# A helical minibinder against a DUF1492 protein

The starting design was a 71-residue minibinder, with two helices joined by a loop, set against a DUF1492 domain-containing protein from Lachnospiraceae.

Target sequence: MDKNQIKQWLLRYRDGKKDVRRLEEELEELDEMQKNVRGVRYSDMPRGGRKKTDLSDYIVEIEKTQEKICAARYQRIKVFQEVKEAIEQLPTATEREVMSYRYLRLMEWEKISGKIDIDLRQIYRIHDKALKSIEKILKVVIECHH

Starting binder: SDRERRREELRAELQRILREFSREVREILENIDPSESYEEVLEKIRRVNRRFREKIHEAVAPYREELKRSQ

Modelled complex:
Amino acid sequence: MDKNQIKQWLLRYRDGKKDVRRLEEELEELDEMQKNVRGVRYSDMPRGGRKKTDLSDYIVEIEKTQEKICAARYQRIKVFQEVKEAIEQLPTATEREVMSYRYLRLMEWEKISGKIDIDLRQIYRIHDKALKSIEKILKVVIECHH
Amino acid sequence: SDRERRREELRAELQRILREFSREVREILENIDPSESYEEVLEKIRRVNRRFREKIHEAVAPYREELKRSQ
Repeated sequence: MDKNQIKQWLLRYRDGKKDVRRLEEELEELDEMQKNVRGVRYSDMPRGGRKKTDLSDYIVEIEKTQEKICAARYQRIKVFQEVKEAIEQLPTATEREVMSYRYLRLMEWEKISGKIDIDLRQIYRIHDKALKSIEKILKVVIECHH
Repeated sequence: SDRERRREELRAELQRILREFSREVREILENIDPSESYEEVLEKIRRVNRRFREKIHEAVAPYREELKRSQ
């Protein structure tokens, strides 16, 4: 894996948060469509609906979205543990601290610099060193899954 | 008319049921205990869905006979 691939692997936790947010927005849109329930045909319950958006179809879409959110939240839990375990194997406390703030706490570099009182240039050096260590850690994990 | 009033009452009841359903499932999703398995949480959600489908079925049932007659 090259350095960019390792960074993308570590960013899976942040990206999963975006996925959950997107699905939650879809659910909010379905909830807003609830306002159209006034036009739903209860007296004409569909038998081949031209209206198509009857109450049962609406409920099915809500349930599908809720189950996708559940799956996405559990995927985030799994990804968090995988990223955390890789970071915990880093050889120095400073590497573990910088990478935890960046990839688990999702902090911007300038906030990390202020938090641990290390300048940005040194943080970038620590980050680069940590990426090389993560590469070795992930290489072992992949080979052991054979 | 009585028919319009009854349809409005049904619609209001269904909206109330749907709001409660959304709230209950959202609480499950926002309060996932990491020690619970995916299957355990999914089953919680599915139990809520089944209960609310039953409530919706019961709320609509009095109106089905009218629908059959108005064909």

All structures and binding effects described here were predicted by a model, and experiments might show something different.

The binder's first helix laid L14, L18, F21, V25 and L29 along a target surface that ran from L55 and Q34 to I69 and C70. The loop gathered around target Y74, with binder I32 against it and the backbone of E36 and S37 hydrogen bonded to it. The second helix ran back across target C70, and its R46 and R53 formed salt bridges with target E67 and E63, respectively.

Each mutant was made from, and compared with, the best design up to that point, called the parent sequence.

## The helix faces and the loop

N49Y, in the second helix, was computed to be strongly unfavorable. The small asparagine had rested against target E63, and with tyrosine the binder could not be placed reliably. The ring may have been too bulky for this spot.

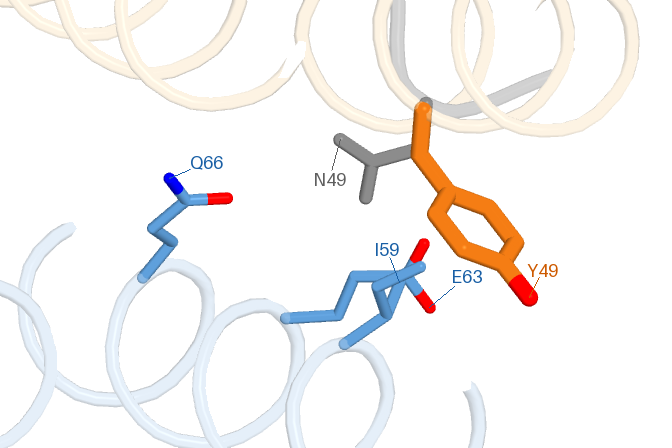
N49Y laid onto the earlier pose near target I59, E63 and Q66, with the old side chain in gray, the new one in orange and target residues in blue. Here and below, any dashes link polar atoms that lie close in one sampled model; the discussion ignores those that don't recur across predictions.

L10I+R11N+R53N was a far poorer predicted binder. Binder L10 had made no consistent contact, but R11 had lain against target R38, and R53 had paired with target E63. The mutant had no dependable pose. Losing the salt bridge was a plausible cause, although the three mutations could not be separated.

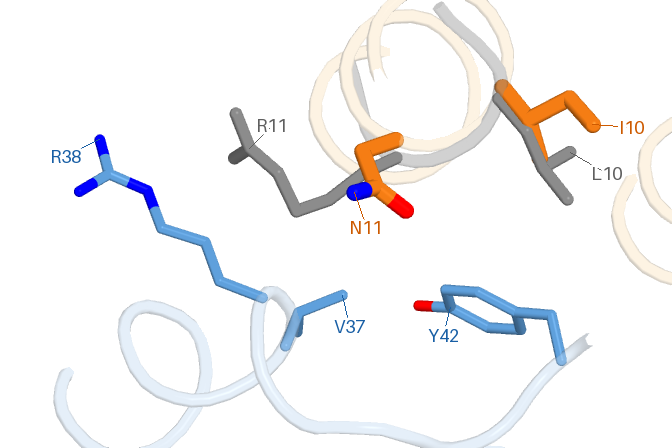
R11N and L10I laid onto the earlier pose, with target V37, R38 and Y42.

Predicted affinity decreased sharply with I32N. This loop isoleucine had leaned on target R73 and Y74, and the mutant's placement was uncertain. A polar amide was probably a poor substitute for hydrocarbon beside an aromatic ring and the aliphatic stem of an arginine.

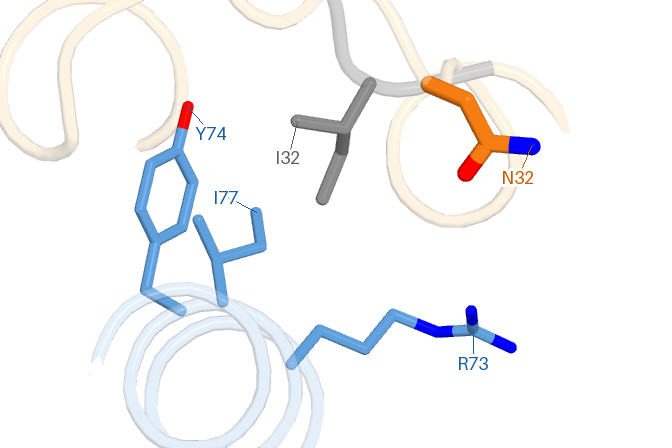
I32N laid onto the earlier pose, with target R73, Y74 and I77.

## The start of the second helix

L42R was predicted to destabilize the complex. Binder L42 had sat against target E67, so arginine might seem to offer a salt bridge, but no trustworthy pose emerged to show one. A nearby opposite charge apparently did not make up for the lost leucine.

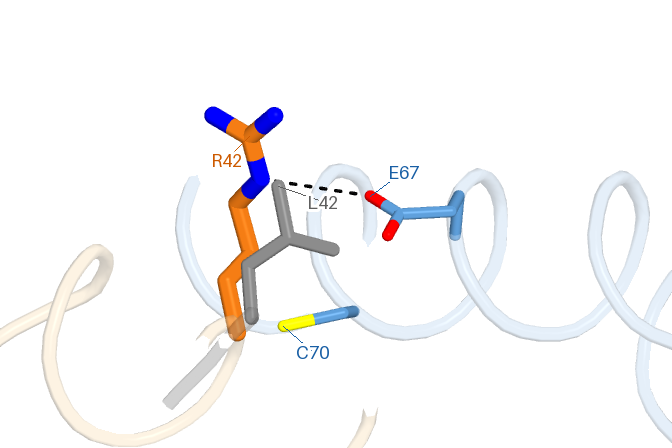
L42R with target E67 and C70.

Y38M was a far better predicted binder and became the parent sequence. The binder's tyrosine had touched target C70, A71 and Y74. Methionine kept A71 and Y74, while binder L42 gained contact with C70. A slimmer, flexible side chain may have let this end of the helix settle more snugly.

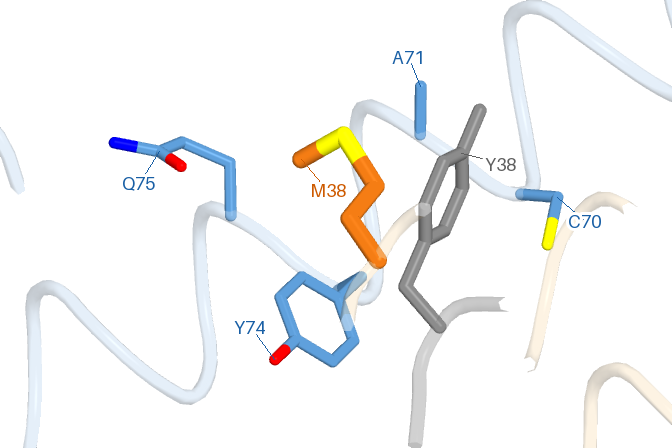
Y38M with target C70, A71, Y74 and Q75.

## The two ends of the interface

R11F left predicted affinity essentially unchanged and was not kept. Near the start of the first helix, arginine had met target R38, whereas phenylalanine spread over V37, R38 and V40 in the same target loop. Broader contact did not by itself make a better design.

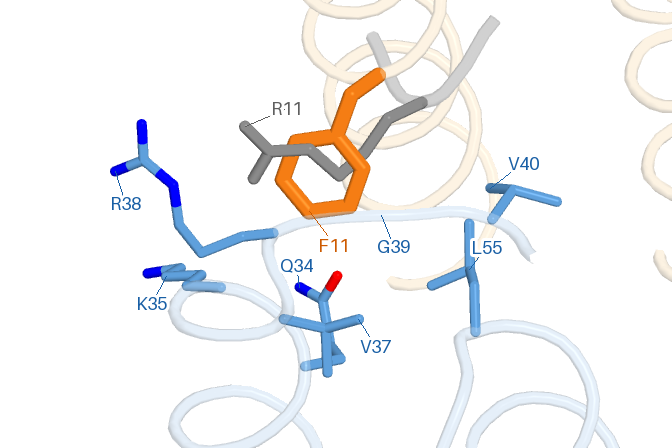
R11F with nearby target residues, including V37, R38 and V40.

P34Y was predicted to stabilize the complex and joined Y38M in the parent sequence. In the binder's loop, proline had touched target I77 and made a backbone hydrogen bond to K78. Tyrosine gave up that bond but lay against target R73, Y74 and I77. Its larger surface may have covered this patch more effectively.

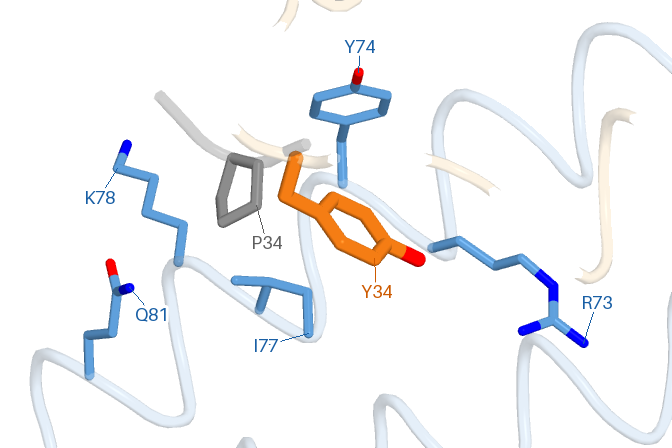
P34Y with target R73, Y74, I77, K78 and Q81.

## Opposite the target's glutamates

With R46T, predicted affinity decreased greatly. Binder R46 had formed the salt bridge to target E67. Threonine made no lasting contact, and the binder adopted a different pose. The arginine's reach and charge probably helped hold the second helix in register.

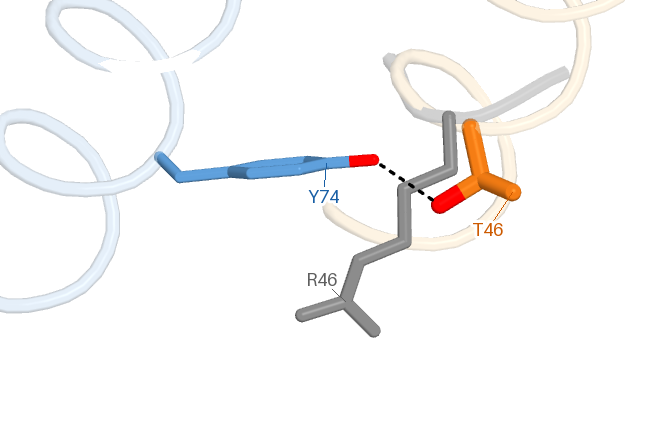
R46T with target Y74, the old binder laid onto the new pose.

N49Y, now made alongside M38 and Y34, was again computed to be strongly unfavorable. Asparagine had still contacted target E63, and tyrosine again left the binding mode unresolved. The changes in and near the loop had not made this position more accepting of a ring.

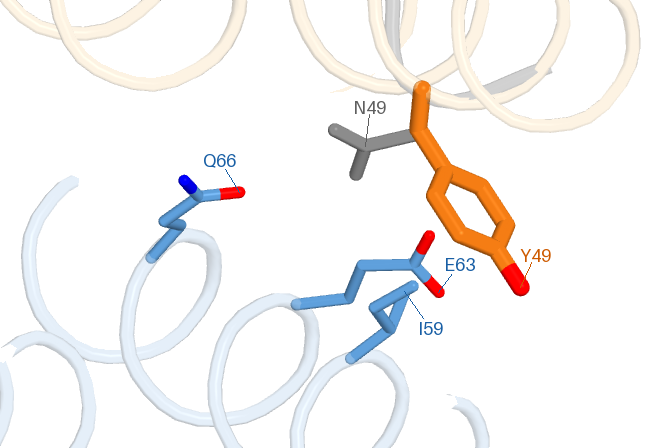
N49Y laid onto the earlier pose, with target I59, E63 and Q66.

## Along the first helix

L14I was computed to be roughly neutral and was not carried forward. In this parent sequence the leucine touched target V40, and isoleucine touched target L55 instead. One hydrophobic contact seemed to have been traded for another of similar worth.

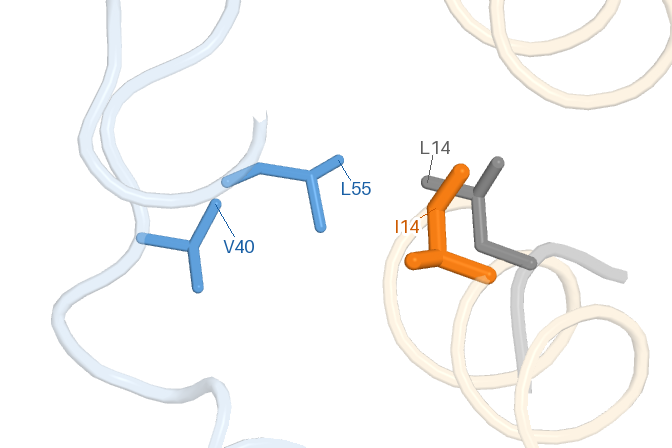
L14I with target V40 and L55.

Predicted affinity increased with R11H+F21S+V41T, and all three mutations entered the parent sequence. Binder R11, by then resting on target V40, gave way to a histidine that hydrogen bonded to the backbone of target V37. Serine lost the contact that F21 had made with target I62. In the second helix, threonine preserved valine's contacts with target C70 and Y74, as its similar shape would suggest, and added a hydrogen bond to Y74.

Elsewhere, binder Q15 gained a hydrogen bond to target Q34 and a contact with K35, while binder L18 left target Q34 and binder Y34 left target R73. The new hydrogen bonds may have outweighed the lost packing, but no single mutation could be credited.

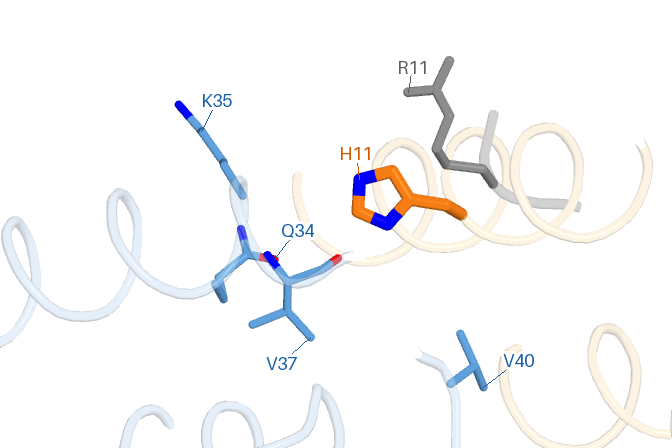
R11H with target Q34, K35, V37 and V40.

H11R+L29I+V60G was neither a better nor a poorer predicted binder, so the parent sequence stood. The restored arginine lay against target R38 and lacked histidine's bond to V37. Binder I29 kept target I69 but exchanged C70 for Q66 and R73, and V60G removed a glancing contact between the second helix and target V40. Binder Q15 moved its hydrogen bond to the backbone of target Q34 and swapped K35 for L55. Unless these changes offset one another, histidine was not essential at position 11.

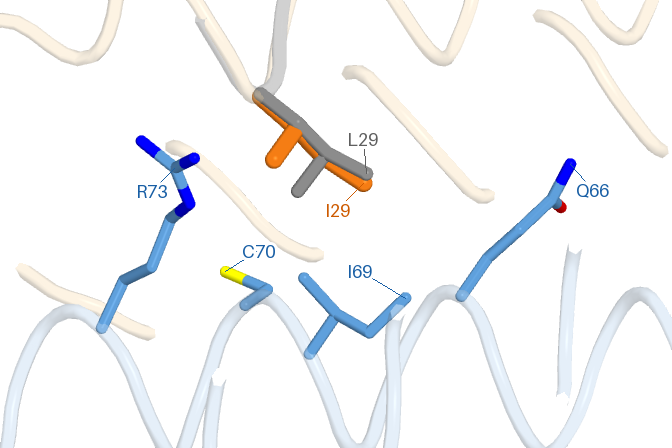
L29I with target Q66, I69, C70 and R73.

L18I+Y34M+R64F had little effect on predicted affinity and was set aside. Binder position 18 shifted from target L55 and I59 to Q34 and L55. In the loop, M34 retained target I77 but not Y74, and binder I32 gained target C70. Late in the second helix, F64 reached target M45, where arginine had found no regular partner. Gains and losses may have cancelled.

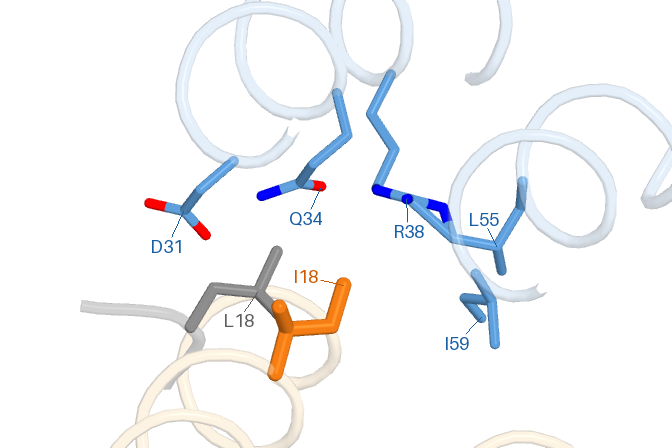
L18I with target D31, Q34, R38, L55 and I59.

L18I alone was also computed to be about neutral, and leucine stayed. Isoleucine held both target L55 and I59 and added Q34. Either aliphatic side chain appeared to suit this hydrophobic patch, which suggested that Y34M and R64F together had also made little net difference.

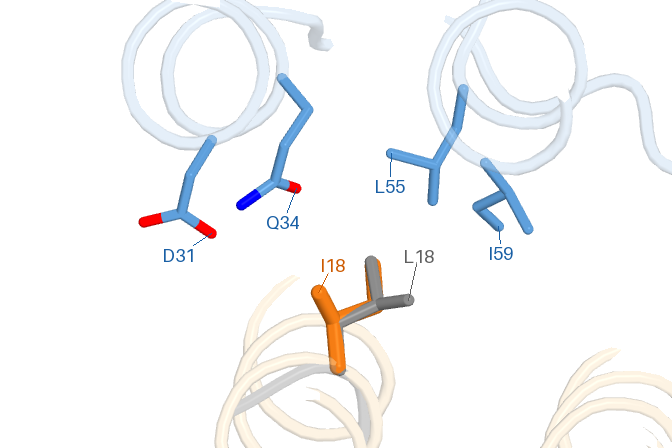
L18I with target D31, Q34, L55 and I59.

## Around target E63 and Q66

V25I+I32E+N49R was predicted to destabilize the complex severely. Binder I25 touched target Q66 as valine had. In the parent sequence, N49 contacted target E63 and hydrogen bonded to Q66. Arginine kept both interactions, adding salt bridges to E63 and E67 and a hydrogen bond to the E63 backbone. Binder E32, however, only grazed target R73, where isoleucine had covered R73 and Y74.

Binder L29 gained a backbone hydrogen bond to target R73, but binder Q15 lost target Q34 and K35, and binder Y34 lost target Y74. Given the earlier I32N result, the polar residue at position 32 was a likely culprit, though crowding at position 49 could also have contributed.

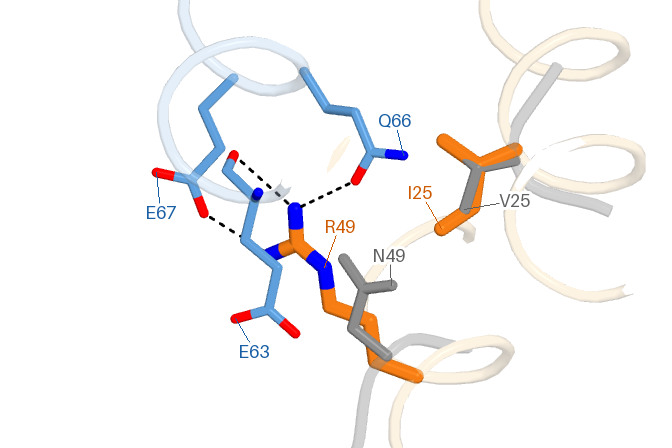
N49R and V25I with target E63, Q66 and E67.

N49Y on this parent sequence was once more a far poorer predicted binder. Tyrosine touched target I59, I62, E63 and Q66, but in an altered pose and without asparagine's hydrogen bond to Q66. The ring seemingly could be accommodated only by displacing the binder.

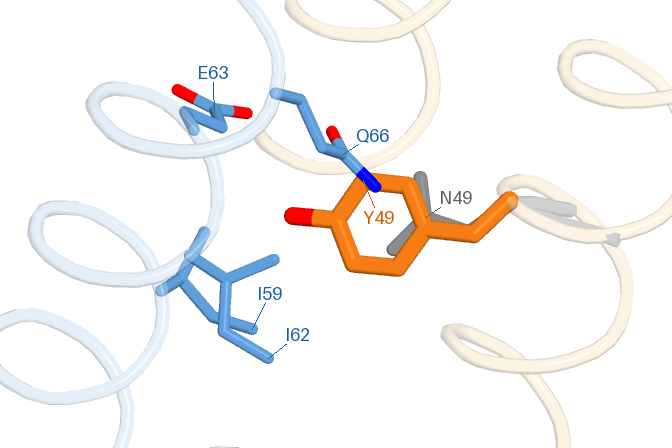
N49Y with target I59, I62, E63 and Q66, the old binder laid onto the new pose.

## The whole interface

The best design carried R11H+F21S+P34Y+Y38M+V41T. It was a far better predicted binder than the starting design, and its interface was modelled with confidence.

Final binder: SDRERRREELHAELQRILRESSREVREILENIDYSESMEETLEKIRRVNRRFREKIHEAVAPYREELKRSQ

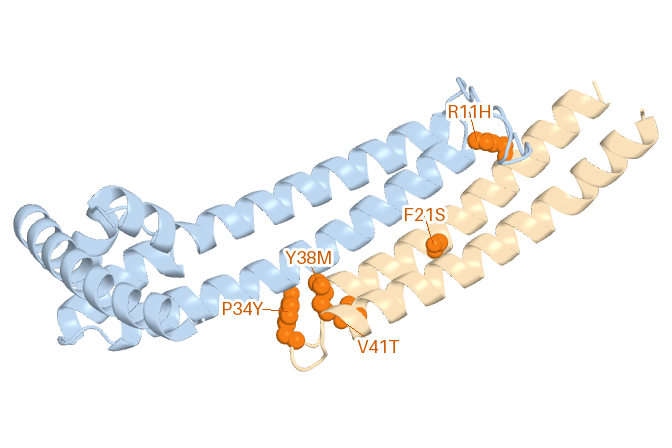
The final complex, with the target in pale blue, the binder in pale orange and side chains that differ from the start as orange spheres.

The predictions favored close, mostly hydrophobic cover of target C70, A71, Y74 and I77. On the binder, this meant isoleucine at 32, leucine at 42, tyrosine over proline at 34 and, most clearly, methionine over tyrosine at 38. Threonine at 41 fitted this patch and offered target Y74 a hydrogen bond, though its own contribution was never isolated. Opposite target E63, Q66 and E67, the favored arrangement was a long, positive arginine at binder position 46, a compact asparagine at 49 and probably another arginine at 53.

The first helix was more permissive. Binder positions 14 and 18 accepted leucine or isoleucine near target L55, and arginine, phenylalanine and histidine all appeared workable at 11. The predictions argued against polar residues at binder position 32, arginine at 42, a short neutral residue at 46 and a bulky tyrosine at 49, even when the mutant displayed new contacts.